The starting design is a 123-residue nanobody that sits against a PRC-barrel domain-containing protein, reaching it with all three CDR loops and a little of its framework. Residues are numbered sequentially along each chain, not by an antibody scheme. The structures and binding changes described here all come from computer prediction, not from laboratory measurement.

Target sequence: MRNHMKTTFGQEILTRKVVDAAGDLLGHLADFSVDMDTGDIVAILVVTESGLDPNELPWPTTDGLLAIPVEEVATIGSVIELSS

Starting nanobody: QVQLQESGGGLVQPGGSLRLSCAASGDVSKIYAMGWYRQAPGHQRELVAVKGILGSEDYTESVKGRFTISRDNARKMVYLQMNSLKPEDTAVYYCNADKRVYDGFTRTSYNYWGQGTQVTVSS

Here is the predicted structure of the unmutated complex.
Amino acid sequence: MRNHMKTTFGQEILTRKVVDAAGDLLGHLADFSVDMDTGDIVAILVVTESGLDPNELPWPTTDGLLAIPVEEVATIGSVIELSS
Amino acid sequence: QVQLQESGGGLVQPGGSLRLSCAASGDVSKIYAMGWYRQAPGHQRELVAVKGILGSEDYTESVKGRFTISRDNARKMVYLQMNSLKPEDTAVYYCNADKRVYDGFTRTSYNYWGQGTQVTVSS
């Protein structure tokens, strides 16, 4: 099971564009939210594309960034694709 | 709660045009997608067109090139321009809004529907 896990460094994917399931641009990856008790990455933090109102989007904000649960990340490639 | 009110339906001859409008009111934040569905007697309700808040559009195949969806996110309005209407387009057209919110870690989608507006295409 471990031999099929694909990993990368977090720094390699910072600034990558984040798109929703329809392929529409949401913003770019700025940071990760980490559970301080477990060390788990629990969310990605996204700077919204200019012209979008974060308050009209479903995800909550932390310090003005969208906090998207890590479970909503479908793929990490040249762009980060959400499952929804 | 979100309330949706359609308008613009009516009777039109084949080849004619109609423009449907839908206004959302109530708790209208976080409406991720708005769209139009239709239902003819004896058939299931089917998607006609949908417009996402980030700009995506999708259309059922039978209306591509003839219908155009547009959305005013600030005013919480969605529109359907229907051109080159055919008898097969006869149906009740329903506005839909997909509101998406987080409650803790769980995302919940709420789908709201209008009462519908009749479109009849008949010679």

In CDR1, K30 hydrogen-bonds to the backbone of target N55 and L57, and through its own backbone to E56, while Y32 lies against target P58 and W59 and hydrogen-bonds to D20. In CDR2, I53 touches target E56, L54 nestles among D20, D24, L26 and L52, and S56 hydrogen-bonds to D24. Framework K76 forms a salt bridge with target E56. From CDR3, R100 and Y102 cover the target's P58–P60 loop, and R107 hydrogen-bonds to its terminal S84. Each variant is compared with the parent, the best design up to that point.

L54→I in CDR2 makes the modelled interaction far weaker. The leucine fits among target D20, D24, L26 and L52, but with isoleucine the model cannot place the nanobody reliably. The two are isomers, so the site probably reads shape as well as hydrophobicity.

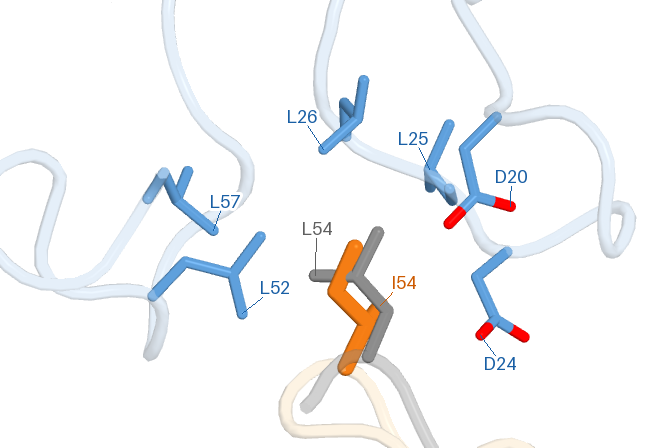
L54→I, with the old side chain in gray, the new one in orange, and target residues including D20, D24, L26 and L52 in blue. Only one of the repeated predictions is pictured each time, with dashes for its possible hydrogen bonds; the text follows the consensus of the predictions, so the two can differ.

Y32→P in CDR1 ranks far lower, and its binding position is uncertain. Proline has neither the aromatic face that meets target P58 and W59 nor the hydroxyl that reaches D20. It may also distort the loop.

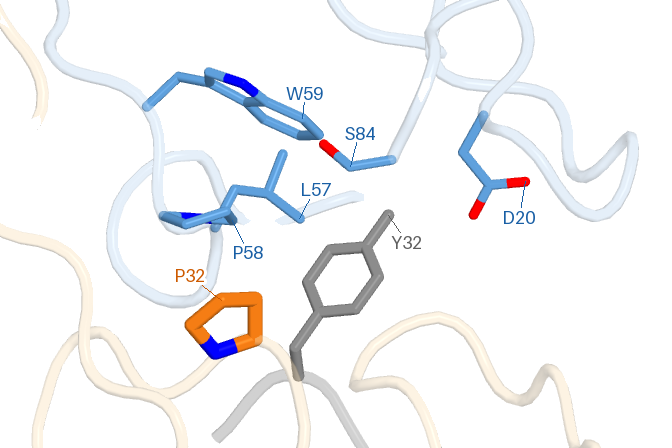
Y32→P beside target D20, P58 and W59.

The pair L54→M/R100→Y is much less likely to bind, by the model. It alters both the CDR2 contact around target L26 and L52 and the CDR3 contact with P58. No dependable complex emerges, and the effects of the two mutations cannot be separated.

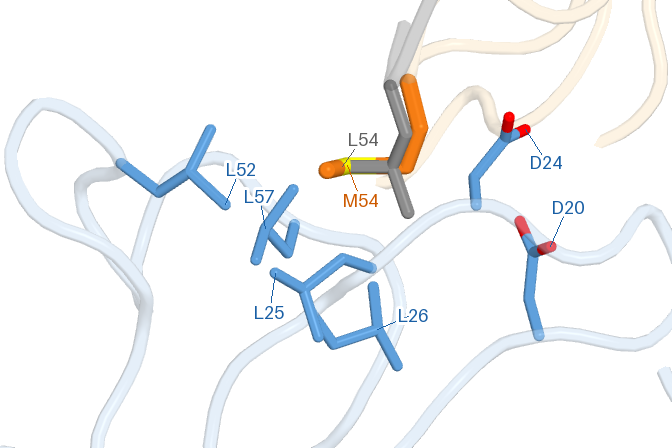
The L54→M mutation near target D20, D24, L26 and L52.

With I53→R in CDR2, the modelled interaction gets much weaker. Isoleucine rests against target E56, and although arginine might seem a natural partner for glutamate, the variant has no settled pose. A compact nonpolar side chain may suit this spot better than a long charged one.

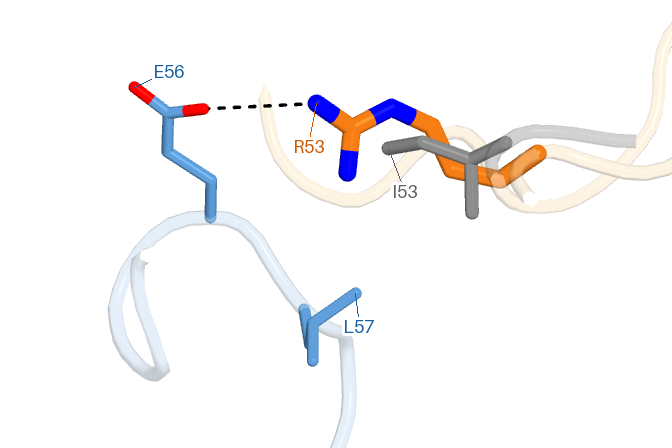
I53→R next to target E56 and L57.

K30→R/S109→D ranks about level with the parent. The CDR1 arginine keeps the hydrogen bonds to the backbone of target N55 and L57 and lies along those residues and P58, but the bond to E56 goes. Binder position 109 in CDR3 makes no lasting contact either way, while binder F105 picks up target A43. Neither mutation is kept.

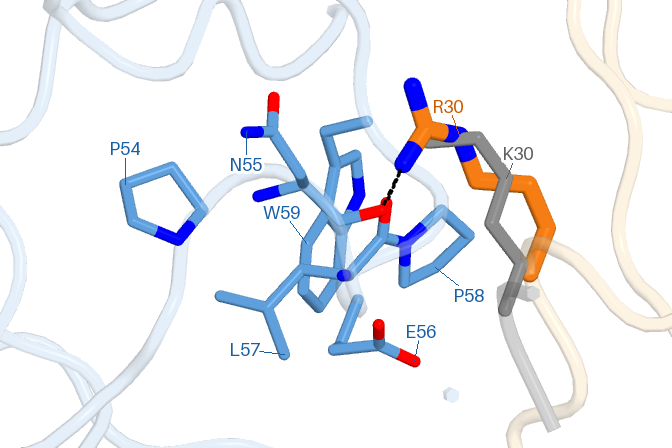
The K30→R mutation along target N55, E56, L57 and P58.

Y102→M/R107→Q, both in CDR3, strengthens the modelled interaction and becomes the parent. Methionine keeps the tyrosine's contacts with target W59, P60 and P69, giving up P58 and the hydrogen bonds to W59 and E72. Glutamine retains the arginine's bond to target S84, adds one to E72 and leans on P58. The pair seems to divide the work differently, with a flexible nonpolar chain on the rings and an amide serving the polar groups, but neither mutation can be credited alone.

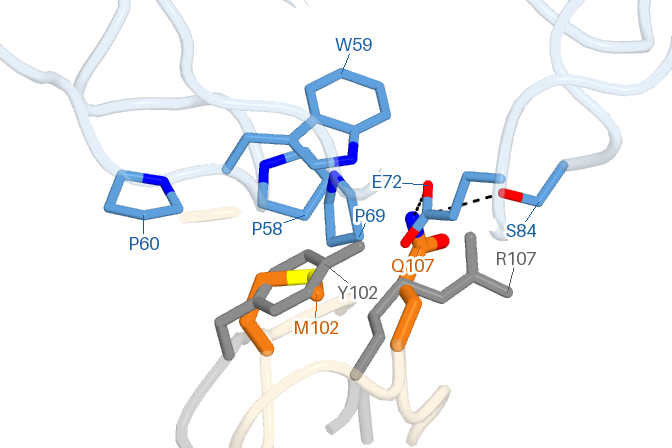
Y102→M/R107→Q among target P58, W59, P60, P69, E72 and S84.

G52→H in CDR2 leaves the ranking essentially unchanged. Glycine has no steady contact here, and histidine only grazes target A22 and D24, while binder L54 loses touch with D20. There appears to be room for a ring but little to gain from it, and the parent stays.

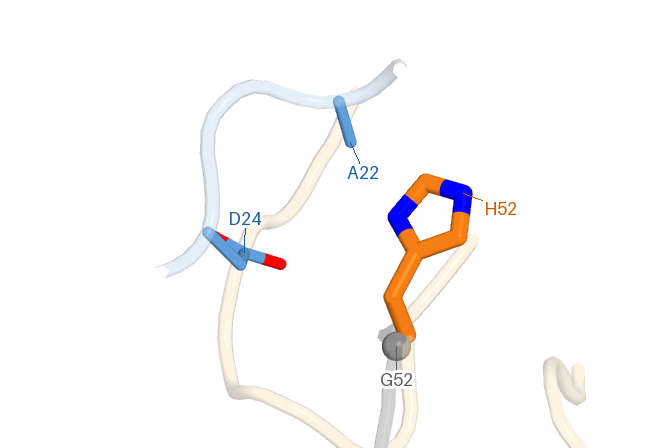
G52→H near target A22 and D24.

S56→G, also in CDR2, ranks higher and is carried forward. Serine hydrogen-bonds to target D24 through both side chain and backbone, whereas glycine merely brushes it, so the contacts do not explain the gain. Perhaps glycine's backbone freedom lets the loop carrying L54 settle more comfortably.

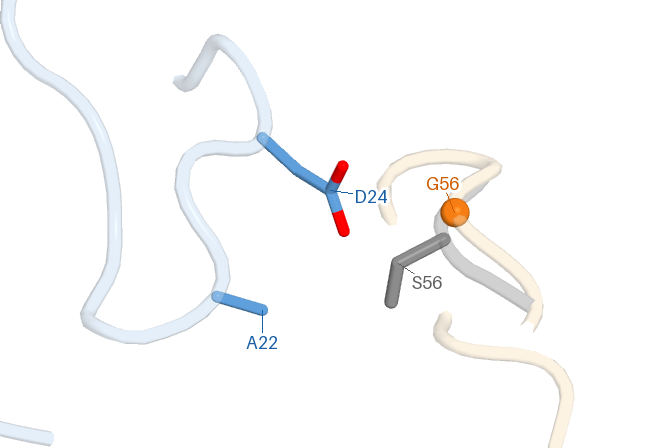
S56→G beside target A22 and D24.

After R100→P in CDR3, binding is far less likely, by the model. Arginine lies against target P58, and the proline variant cannot be positioned with confidence. Proline lacks that reach and constrains the backbone, either of which could matter.

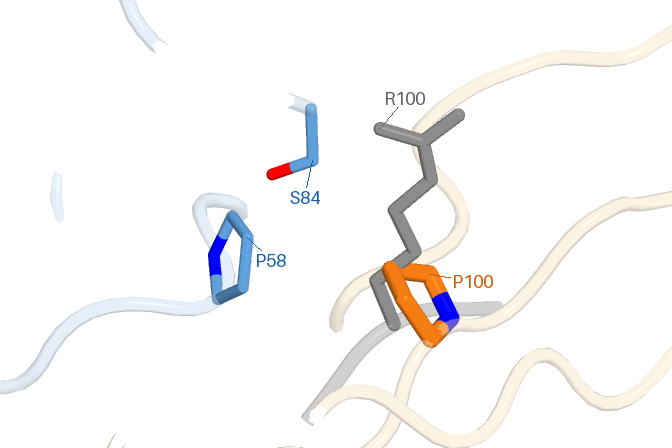
R100→P overlaid on the parent's pose, with target P58 and S84.

L54→Y ranks far below the parent. The leucine's seat among target D20, D24, L26 and L52 gives way to an uncertain pose. A phenol ring is plausibly too bulky, and together with the isoleucine result this suggests a site closely matched to leucine.

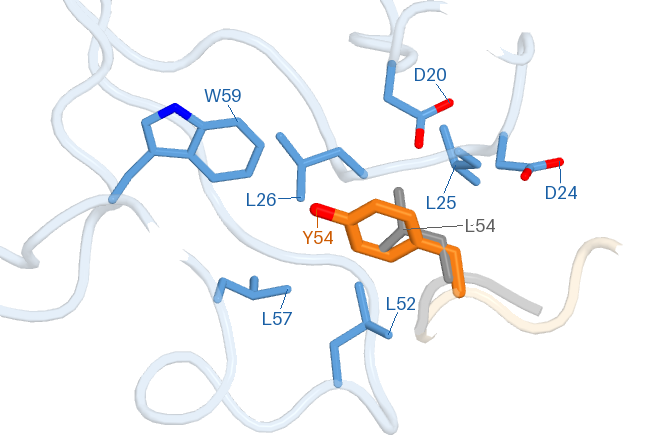
L54→Y overlaid on the parent's pose, near target D20, D24, L26 and L52.

The modelled interaction weakens sharply with K30→W, which yields no trustworthy complex. Lysine lies along target E56 and donates hydrogen bonds to the backbone of N55 and L57. A rigid, neutral indole probably cannot reach those carbonyls as a flexible, charged chain does.

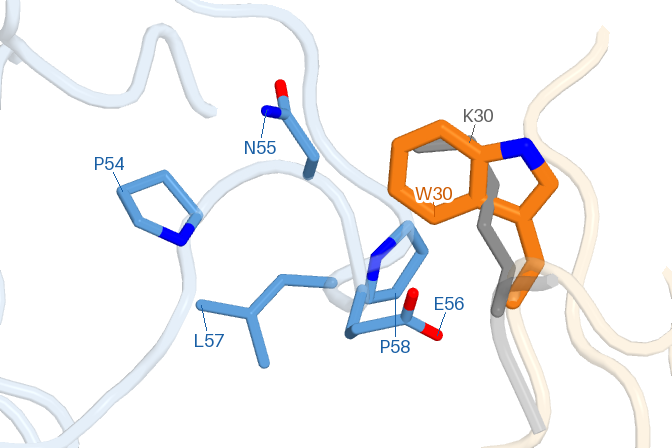
K30→W overlaid on the parent's pose, with target N55, E56 and L57.

K30→R, now alone and on the current parent, ranks lower. Arginine reproduces the lysine's contacts with target N55, E56 and L57, and binder R100 even gains a hydrogen bond to the S84 backbone, so the contacts leave the drop unexplained. The earlier neutral result involved a different parent and a second mutation, a reminder that outcomes need not transfer between backgrounds.

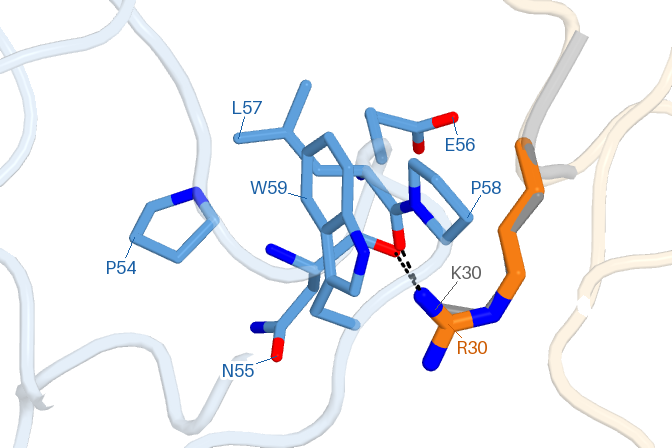
K30→R against target N55, E56, L57 and P58.

G56→R gives a weaker modelled interaction. Like glycine, arginine only skims target D24, and it forms no salt bridge. The differences appear in CDR3, where M102 gains contact with target E72 and F105 with E71, but Q107 loses its hydrogen bond to E72. The nanobody may shift a little, and both serine and arginine may restrict CDR2 in a way glycine does not.

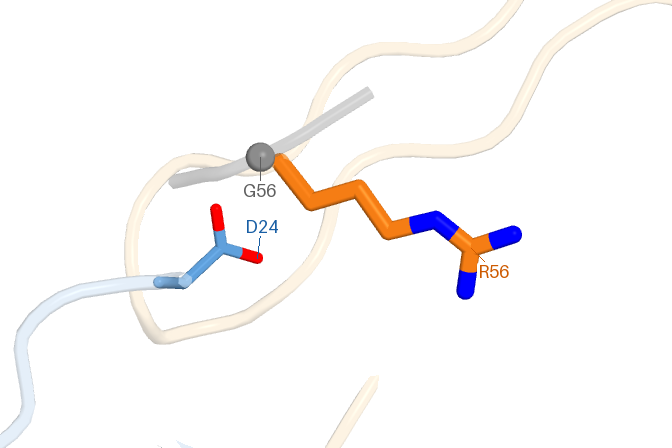
G56→R next to target D24.

M102→Y/Q107→W is far less likely to bind, by the model, and has no well-defined pose. It replaces the methionine on target W59, P60 and P69 and the glutamine bonded to E72 and S84. Since the starting design accommodates Y102, suspicion falls on the tryptophan or on crowding between two large rings, though this variant cannot settle the matter.

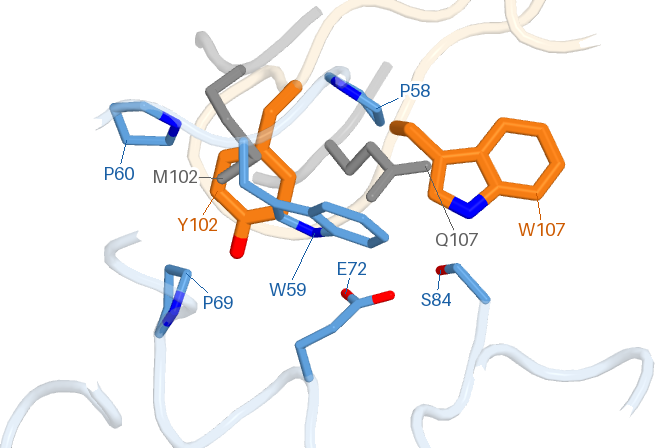
M102→Y/Q107→W among target P58, W59, P60, P69, E72 and S84.

For R100→W the ranking falls a long way. The arginine rests on target P58, and although tryptophan often stacks well on proline, no reliable arrangement is found here. As proline also fares badly, this position may need a long, flexible or charged side chain.

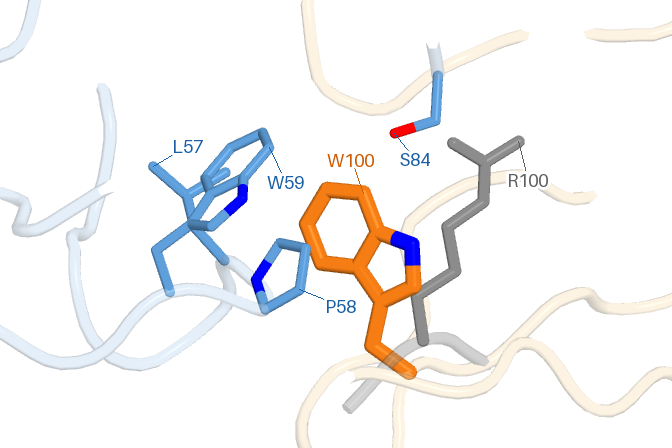
R100→W overlaid on the parent's pose, with target L57, P58, W59 and S84.

F105→A in CDR3 makes no real difference to the modelled interaction and is not kept. Alanine still touches target P69, as phenylalanine does. Elsewhere, binder R100 gains a bond to the target S84 backbone and K30 no longer lies against E56. The phenyl ring seems to contribute little.

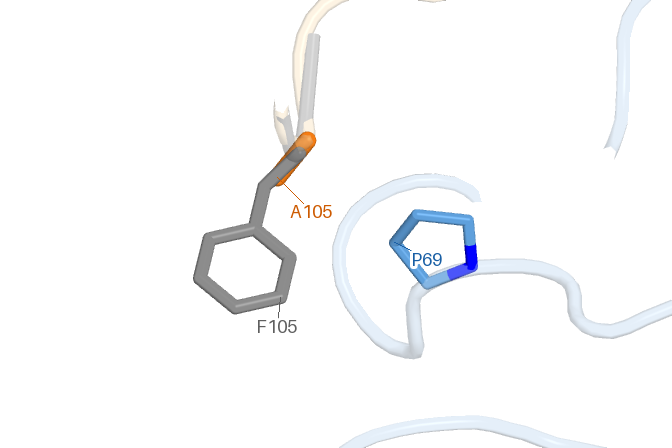
F105→A beside target P69.

With F105→R the modelled interaction gets stronger, and this variant becomes the parent. Arginine preserves the contact with target P69, extends along V42, hydrogen-bonds to the V42 backbone and forms a salt bridge with E71. Its aliphatic stem apparently does the ring's modest job, while its charged tip reaches partners that neither phenylalanine nor alanine can satisfy.

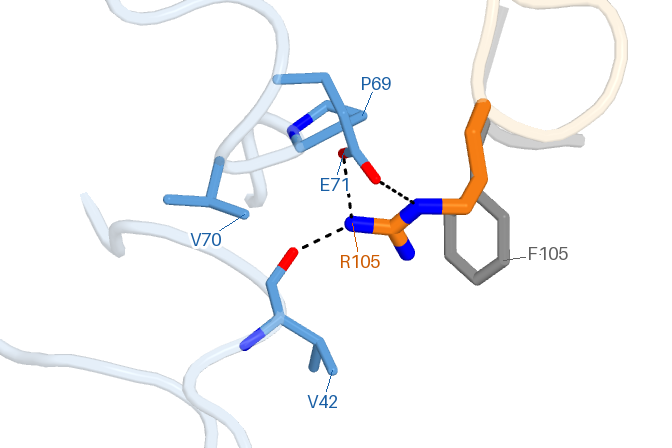
F105→R with target V42, P69, V70 and E71.

The best design overall is therefore S56→G/Y102→M/F105→R/R107→Q, which ranks far above the start and has a confidently predicted interface.

Final nanobody: QVQLQESGGGLVQPGGSLRLSCAASGDVSKIYAMGWYRQAPGHQRELVAVKGILGGEDYTESVKGRFTISRDNARKMVYLQMNSLKPEDTAVYYCNADKRVMDGRTQTSYNYWGQGTQVTVSS

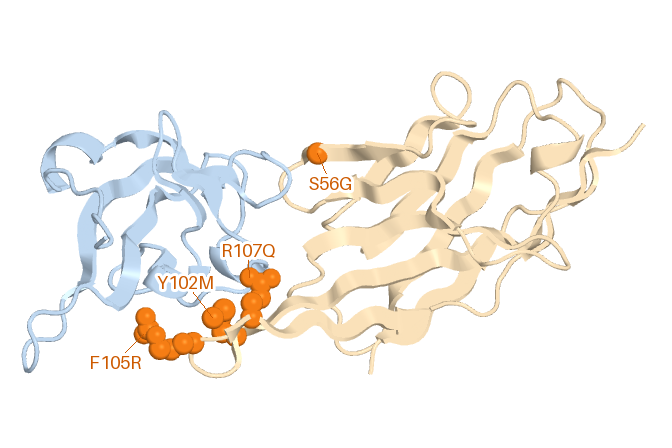
The whole final complex, with the target in pale blue, the nanobody in pale orange and the side chains that differ from the start as orange spheres.

Against this target, the predictions favor keeping the CDR1 and CDR2 anchors. Binder position 30 does best with lysine, directed at the backbone of target N55 and L57, and position 32 with a tyrosine that covers P58 and W59 and bonds to D20. Position 53 suits isoleucine, which ends up against target L57, and position 54 wants leucine by L26 and L52. Glycine is preferred at 56. Framework K76 retains its salt bridge to target E56, though it is never varied.

In CDR3, the predictions favor arginine at 100 on target P58, and the combination of methionine at 102, on W59 and P69, with glutamine at 107, on P58 and S84. Position 105 rewards an arginine that reaches target V42 and E71.

What they disfavor is proline at binder 32 or 100, large aromatics at 30, 54 or 100, tryptophan at 107 alongside tyrosine at 102, and even the conservative isoleucine at 54. Arginine at 53 or 56 also ranks lower despite acidic target neighbours, so added positive charge seems to help only where it can actually reach a partner.